Interviewer: What is the target?

Designer: It is thioredoxin-like protein 4A from the fungus Colletotrichum, possibly just one domain of it. The binder is a nanobody.

Interviewer: Here is the target sequence: MGSIVIPHLNSGWHVDQAILSEEERLVVIRFGRDADPSCMQQDEVLYRISERVKNFAVIYVCDIDQVPDFNQMYELYDPCTIMFFFRNKHMMVDFGTGNNNKVRRRHNPS

And here is the starting nanobody: EVQLVESGGGLVQAGGSLRLSCVASGITSKIFFMAWYRQPPGNERDWVATILGERIFYADSVKGRFTVSRDNAKNTLYLQMNSLEPEDTATYYCWDFFDDIWGQGTLVTVSS

This is the structural model for those sequences.
Amino acid sequence: MGSIVIPHLNSGWHVDQAILSEEERLVVIRFGRDADPSCMQQDEVLYRISERVKNFAVIYVCDIDQVPDFNQMYELYDPCTIMFFFRNKHMMVDFGTGNNNKVRRRHNPS
Amino acid sequence: EVQLVESGGGLVQAGGSLRLSCVASGITSKIFFMAWYRQPPGNERDWVATILGERIFYADSVKGRFTVSRDNAKNTLYLQMNSLEPEDTATYYCWDFFDDIWGQGTLVTVSS
């Protein structure tokens, strides 16, 4: 249900405009598919926290099949990827996996 | 499971300083995306500061007076509060983005 209510970015242009429109806030984009169970789980968390983070962040979702523009560039090979952008740059994340360009979900295996 | 425990609150005179700690247990990676919030008596919880990777963001009301830092060896997030004002009186909470959990809070009282 969270995936339905989170603003969708429906084209590469919309993704670019969302990132460029924020001078002082973090832009959070979930790349994936609304119907994927891992995206659904993540989107519920994102929706729940959206008011809490509004002073420093805005949250969007983007379908990687409908908007493939970034798939190779950002290596969007996982079913659900959360990326953080500040002033038109993505932020590096080190979860000890060697991939510093994306935020990984929690490592709770079960 | 991730748990957050704040400490370091207390009574301090205006102009004074306090350092708050938030110890995170059960976190699967080093401290990456966490925030400090505060709830003044009888009011809603307000954002204070956020750490995200190497970036730190501050609310306008605390810029220049409060500093966030972390010690990943101890899984601890700190809030150094200087030049405290009576308006800073609140229960201070740390919050973790990935698990969407709060600590129980630590009370800071700033007397005039």

Where does the nanobody sit?

Designer: On a largely hydrophobic surface of the target. It includes strand residues Leu26, Phe84, Phe86 and Met91, loop residues Phe56, Val93 and Phe95, and a helical stretch carrying Ile49 and the positively charged Arg48 and Arg52. Numbering is sequential along each chain, with no antibody scheme, and all mutations are in the nanobody. Every structure and outcome here is computed, with nothing confirmed by experiment.

Interviewer: True or false: compared with the starting design, Asp100 to Ser in CDR3 favors binding.

Designer: False; it is predicted to disfavor binding. Asp100 forms salt bridges with the target's Arg48 and Arg52. Serine is shorter and uncharged, and the candidate has no reliable modelled pose, so its contacts are uncertain. The charge pairing probably helps anchor the nanobody, and Asp100 stays.

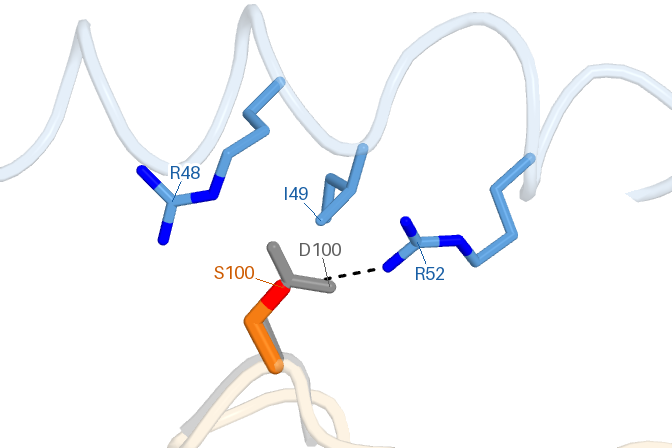
Asp100 to Ser near target Arg48, Ile49 and Arg52, with the old side chain gray, the new one orange and target residues blue. Throughout, dashed lines are the polar contacts of just the one model drawn; the description keeps to bonds found in a majority of the models.

Interviewer: Next door, does Asp99 to Arg make a weaker or stronger partner?

Designer: Apparently neither, in the prediction. Neither side chain keeps a steady contact with the target, which may be why even reversing the charge matters so little. The starting design remains the best design so far.

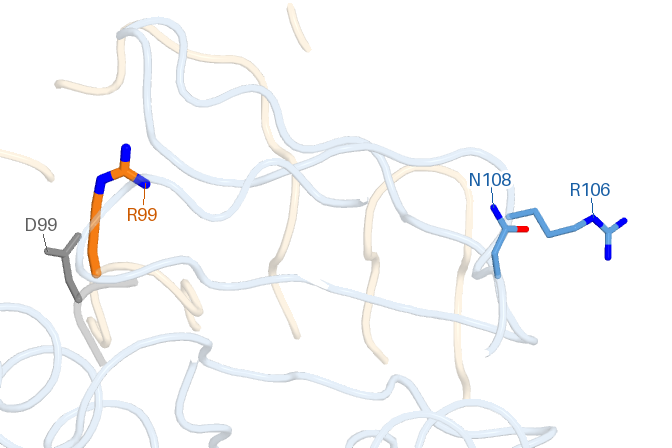
Asp99 to Arg, with target Arg106 and Asn108.

Interviewer: What would you expect from Asp99 to Glu?

Designer: Expect roughly unchanged binding. Glutamate keeps the negative charge and reaches one carbon farther, but it too finds no lasting partner on the target. Asp99 is kept.

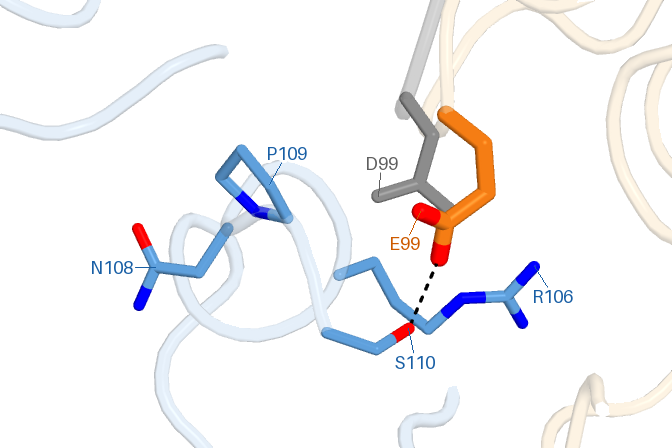
Asp99 to Glu, with target Arg106, Asn108, Pro109 and Ser110.

Interviewer: Would Arg55 to Ile, in CDR2, make the binder better?

Designer: Probably, yes; predicted binding improves. Arginine lies against the target's Phe86 and Met91, and isoleucine touches the same pair. Since the partners are unchanged, I infer that a compact hydrophobic side chain suits this greasy patch better than a flexible one whose charged tip needs water. This candidate becomes the best design so far, and Ile55 is carried forward.

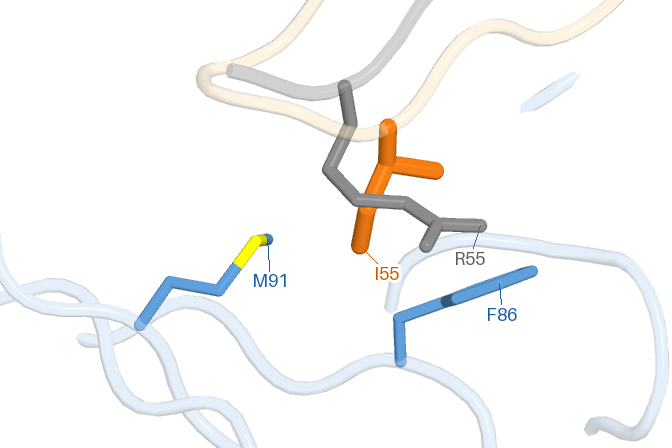
Arg55 to Ile, with target Phe86 and Met91.

Interviewer: Does Phe97 to Ser, in CDR3, compromise recognition of the target?

Designer: Yes, predicted recognition suffers. Phe97 rests against the target's Ile49 and Phe84, whereas serine only grazes Ile49. The pose shifts too: the nanobody's Phe33 loses target Leu26 and Phe84, and its Tyr37 stops packing against target Arg52. Added packing between nanobody Asp100 and target Arg48 does not make up the difference. The ring seems to support the surrounding interface, so it stays.

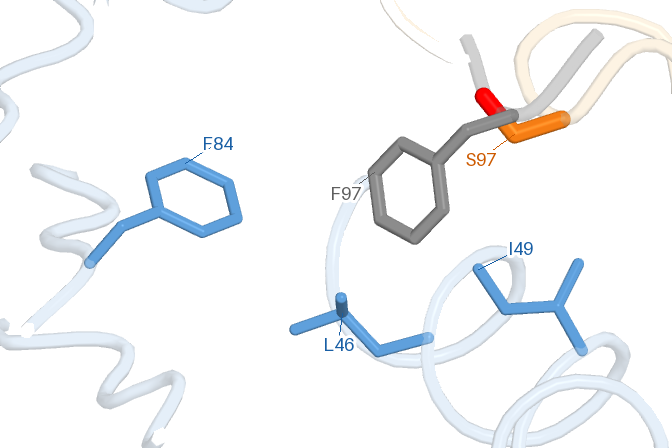
Phe97 to Ser, with target Leu46, Ile49 and Phe84.

Interviewer: True or false: Thr28 to Ser, in CDR1, improves on the best design so far.

Designer: False; predicted binding is about the same. Threonine just brushes the target's Phe95, while serine makes a hydrogen bond to that residue's backbone. A bond at the edge of an interface may merely replace one with water, which could explain the lack of benefit. Thr28 remains.

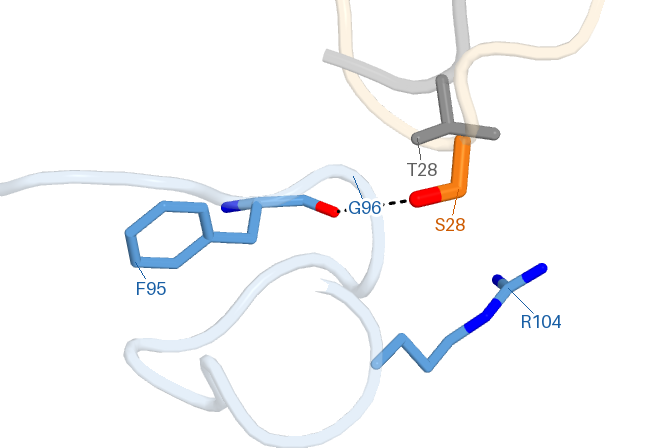
Thr28 to Ser, with target Phe95, Gly96 and Arg104.

Interviewer: Is the candidate with Phe98 to Ile, in CDR3, a weaker or stronger partner?

Designer: Neither, as modelled. Phe98 touches the target's Phe84, Val93 and Phe95, and the smaller isoleucine keeps only Phe95. The other contacts seem dispensable, but nothing is gained, so phenylalanine stays.

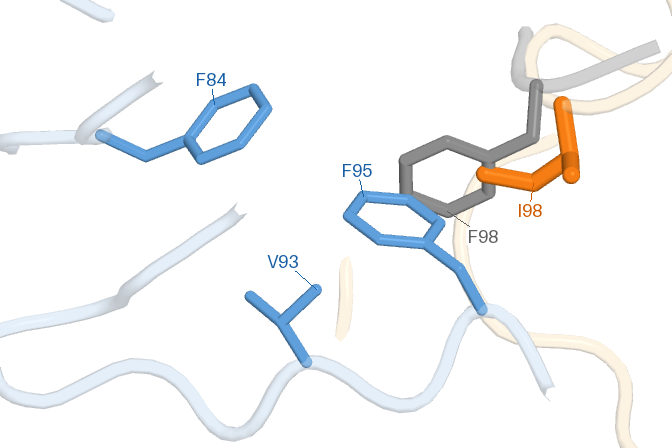
Phe98 to Ile, with target Phe84, Val93 and Phe95.

Interviewer: What would you expect from Phe98 to Leu?

Designer: Expect much the same binding. Leucine branches farther from the backbone than isoleucine, yet it likewise holds the target's Phe95 while giving up Phe84 and Val93. The branching appears unimportant, and the mutation is not adopted.

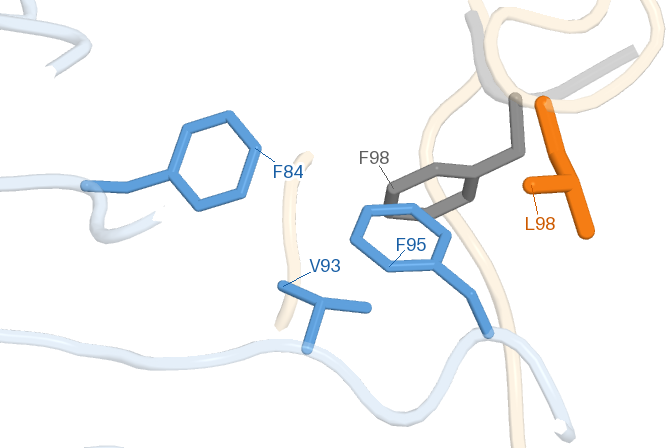
Phe98 to Leu, with target Phe84, Val93 and Phe95.

Interviewer: Would Phe98 to Met make the binder better?

Designer: Probably not; the prediction looks unchanged. Methionine is long and flexible, but of the ring's partners on the target it also reaches only Phe95. This position evidently does not require an aromatic side chain. Phe98 is retained.

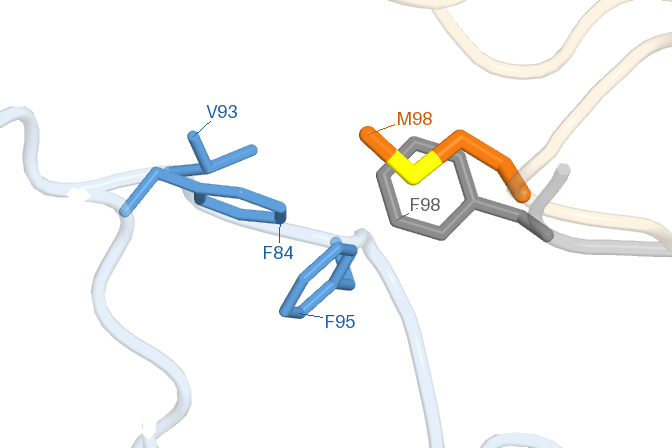
Phe98 to Met, with target Phe84, Val93 and Phe95.

Interviewer: Does Thr28 to Tyr compromise recognition?

Designer: No, predicted recognition is unaffected. Threonine's faint touch on the target's Phe95 disappears, and the large tyrosine ring settles on nothing in its place. Extra bulk seems to offer little unless it meets a surface, so Thr28 stays.

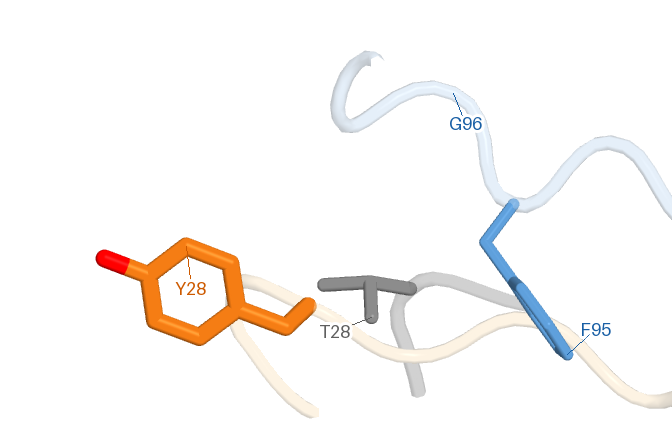
Thr28 to Tyr, with target Phe95 and Gly96.

Interviewer: True or false: Leu52 to Ala, in CDR2, favors binding.

Designer: True, according to the prediction. Leucine presses against the target's Leu26, Phe84 and Met91, while alanine only skims Leu26 and Met91. The contacts alone do not explain the gain. Leucine may crowd this spot, with a smaller side chain letting its neighbors settle, but that is conjecture. The best design so far now carries Ala52 and Ile55.

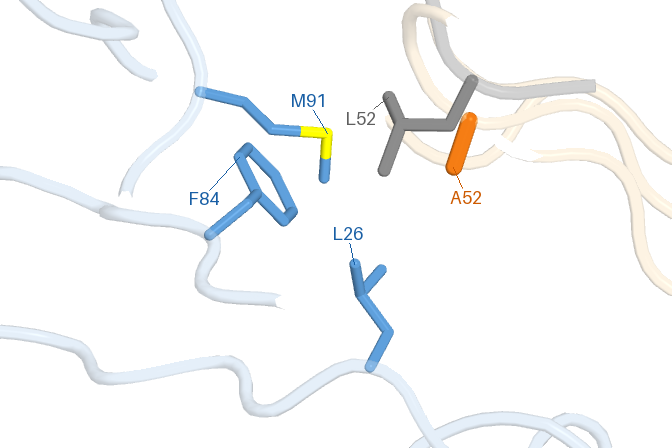
Leu52 to Ala, with target Leu26, Phe84 and Met91.

Interviewer: Does Phe32 to Leu, in CDR1, give a weaker or stronger partner?

Designer: Apparently neither, as computed. In the best design so far, Phe32 lies against the target's Phe84, Val93 and Val103. Leucine holds no steady contact, and the pose shifts. Why that loss costs so little is not clear from the contacts. Phe32 is kept.

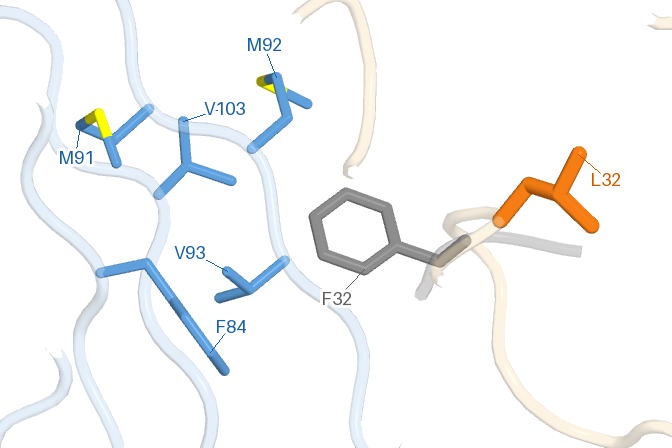
Phe32 to Leu, with target Phe84, Met91, Met92, Val93 and Val103.

Interviewer: What would you expect from Trp95 to Ile, in CDR3?

Designer: Expect binding to stay about level. Tryptophan spans the target's Ile49, Arg52 and Val53, and isoleucine keeps only Arg52. Elsewhere, the nanobody's Ala52, Phe57 and Phe97 pick up target Phe84, Arg25 and Val53, respectively. Meanwhile its Phe32, Tyr37 and Phe97 lose their packing against target Val103, Arg52 and Phe84. These exchanges may roughly cancel. Trp95 remains.

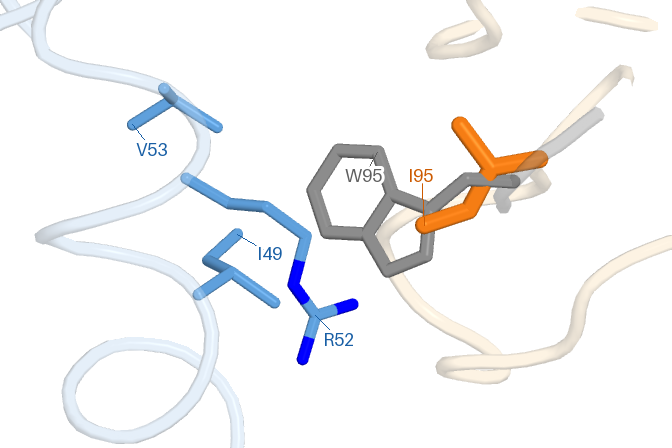
Trp95 to Ile, with target Ile49, Arg52 and Val53.

Interviewer: Would Asp99 to Gln make the binder better?

Designer: Probably not; predicted binding hardly moves. Neutral glutamine, like aspartate, makes no consistent contact with the target. Negative, positive and neutral side chains have now fared alike here, suggesting that the position contributes little. Asp99 stays.

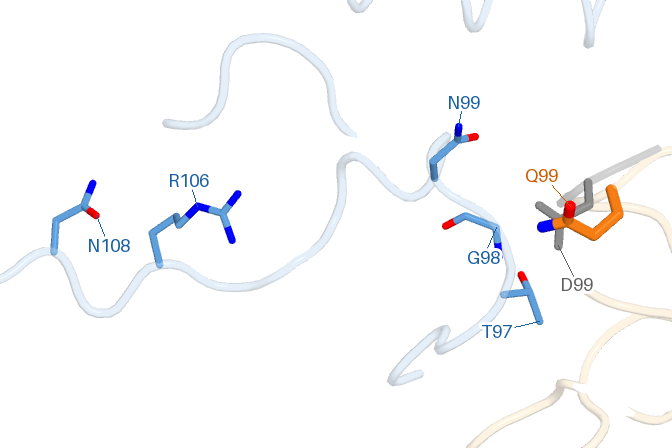
Asp99 to Gln, with target Thr97, Gly98, Asn99, Arg106 and Asn108.

Interviewer: Does Thr28 to Gly compromise recognition?

Designer: No, modelled recognition holds steady. In the current design, Thr28 has no stable contact with the target. Glycine, which has no side chain, comes lightly against target Phe95, while the nanobody's Ser29 loses its contact there. This edge of CDR1 seems able to rearrange at little cost. The mutation is left out.

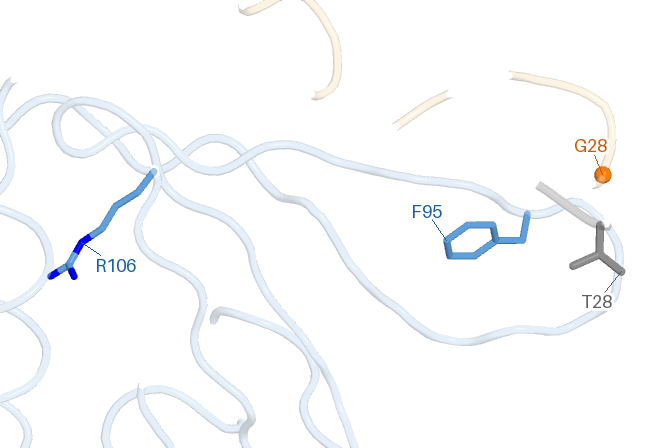
Thr28 to Gly, with target Phe95 and Arg106.

Interviewer: True or false: Phe98 to Thr favors binding.

Designer: False; binding is predicted to be essentially unaffected. Phe98 now rests on the target's Phe84, and threonine touches Phe95 instead as the pose shifts. The nanobody's Ser29, Phe32 and Asp100 lose their packing against target Phe95, Val103 and Ile49, respectively. The contacts do not explain the level result, but the position evidently tolerates even a small polar residue. Phe98 stays.

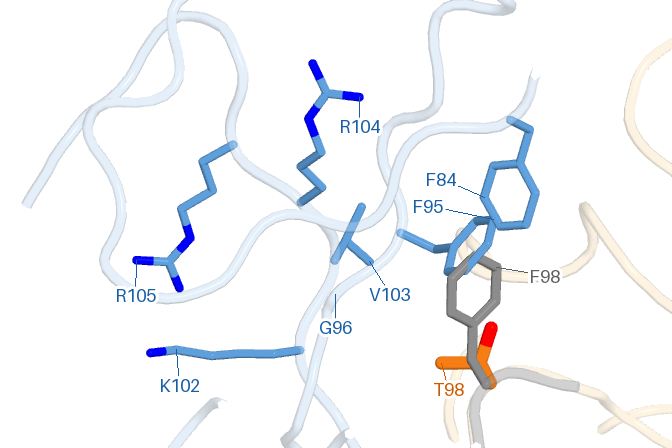
Phe98 to Thr, with target residues including Phe84, Phe95 and Val103.

Interviewer: Is the candidate with Ile27 to Leu, in CDR1, weaker or stronger?

Designer: Neither, the prediction suggests. The two side chains have the same size and similar chemistry, and neither engages the target steadily, so there is probably little for the swap to alter. Ile27 is kept.

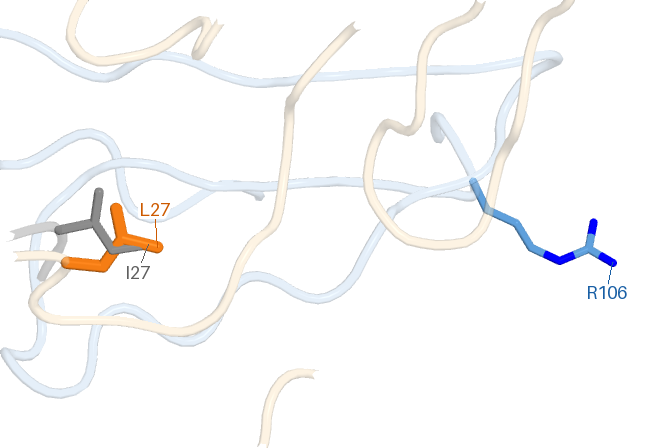
Ile27 to Leu, with target Arg106.

Interviewer: What would you expect from Phe32 to Trp?

Designer: Expect stronger binding, probably. Phenylalanine contacts the target's Phe84, Val93 and Val103. Tryptophan gives up Val103, keeps the other two, extends to Met91 and Met92, and forms a hydrogen bond to the Met92 backbone. The nanobody's Lys30 also comes to rest against target Phe95. Since leucine here makes little difference, the gain plausibly comes from what tryptophan adds: a broader ring system and a nitrogen that can donate a hydrogen bond. Trp32 is carried forward.

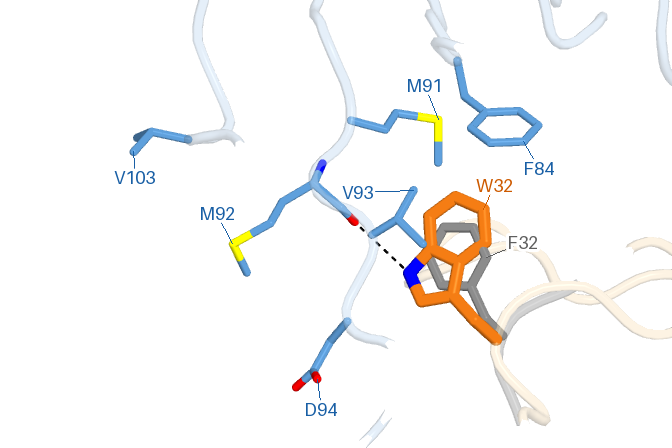
Phe32 to Trp, with target Phe84, Met91, Met92, Val93, Asp94 and Val103.

Interviewer: Which design is best overall?

Designer: The one combining Arg55 to Ile, Leu52 to Ala and Phe32 to Trp. It is predicted to bind far better than the starting nanobody, and its interface is modelled with confidence.

Its sequence is: EVQLVESGGGLVQAGGSLRLSCVASGITSKIWFMAWYRQPPGNERDWVATIAGEIIFYADSVKGRFTVSRDNAKNTLYLQMNSLEPEDTATYYCWDFFDDIWGQGTLVTVSS

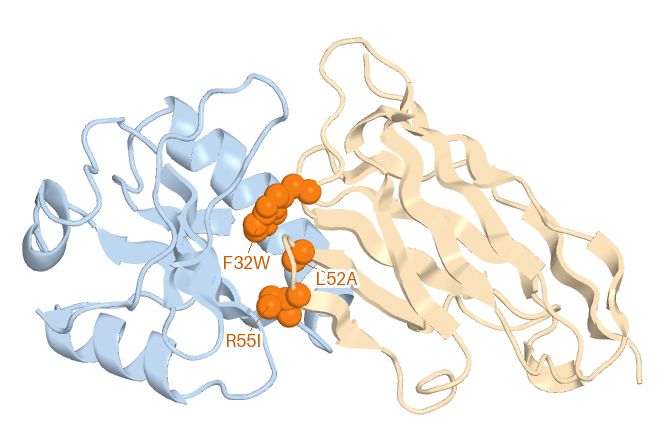
The whole final complex, with the target pale blue, the nanobody pale orange and the side chains that differ from the start as orange spheres.

Interviewer: So what does this target want from a binder?

Designer: The predictions favor well-fitted hydrophobic packing with a charged anchor beside it. On the nanobody, that means aspartate at 100 to pair with target Arg48 and Arg52, and phenylalanine at 97 against target Ile49 and Phe84. They favor tryptophan at 32, covering the target's Phe84 and Met91 to Val93 while bonding to its backbone. In CDR2, they prefer hydrophobic isoleucine at 55, against target Phe86 and Met91, and little alanine at 52.

The nanobody's Phe33, Tyr37, Trp47, Thr50, Phe57 and Trp102 also line the modelled interface, though no candidate tests them. Its positions 27, 28, 95, 98 and 99 accept the substitutions tried without a predicted gain.

What the predictions discourage is trading the charge at 100 or the ring at 97 for serine, and keeping arginine at 55 or leucine at 52. More contact is not always better here: the same hydrophobic patch favors a larger side chain at 32 and a smaller one at 52.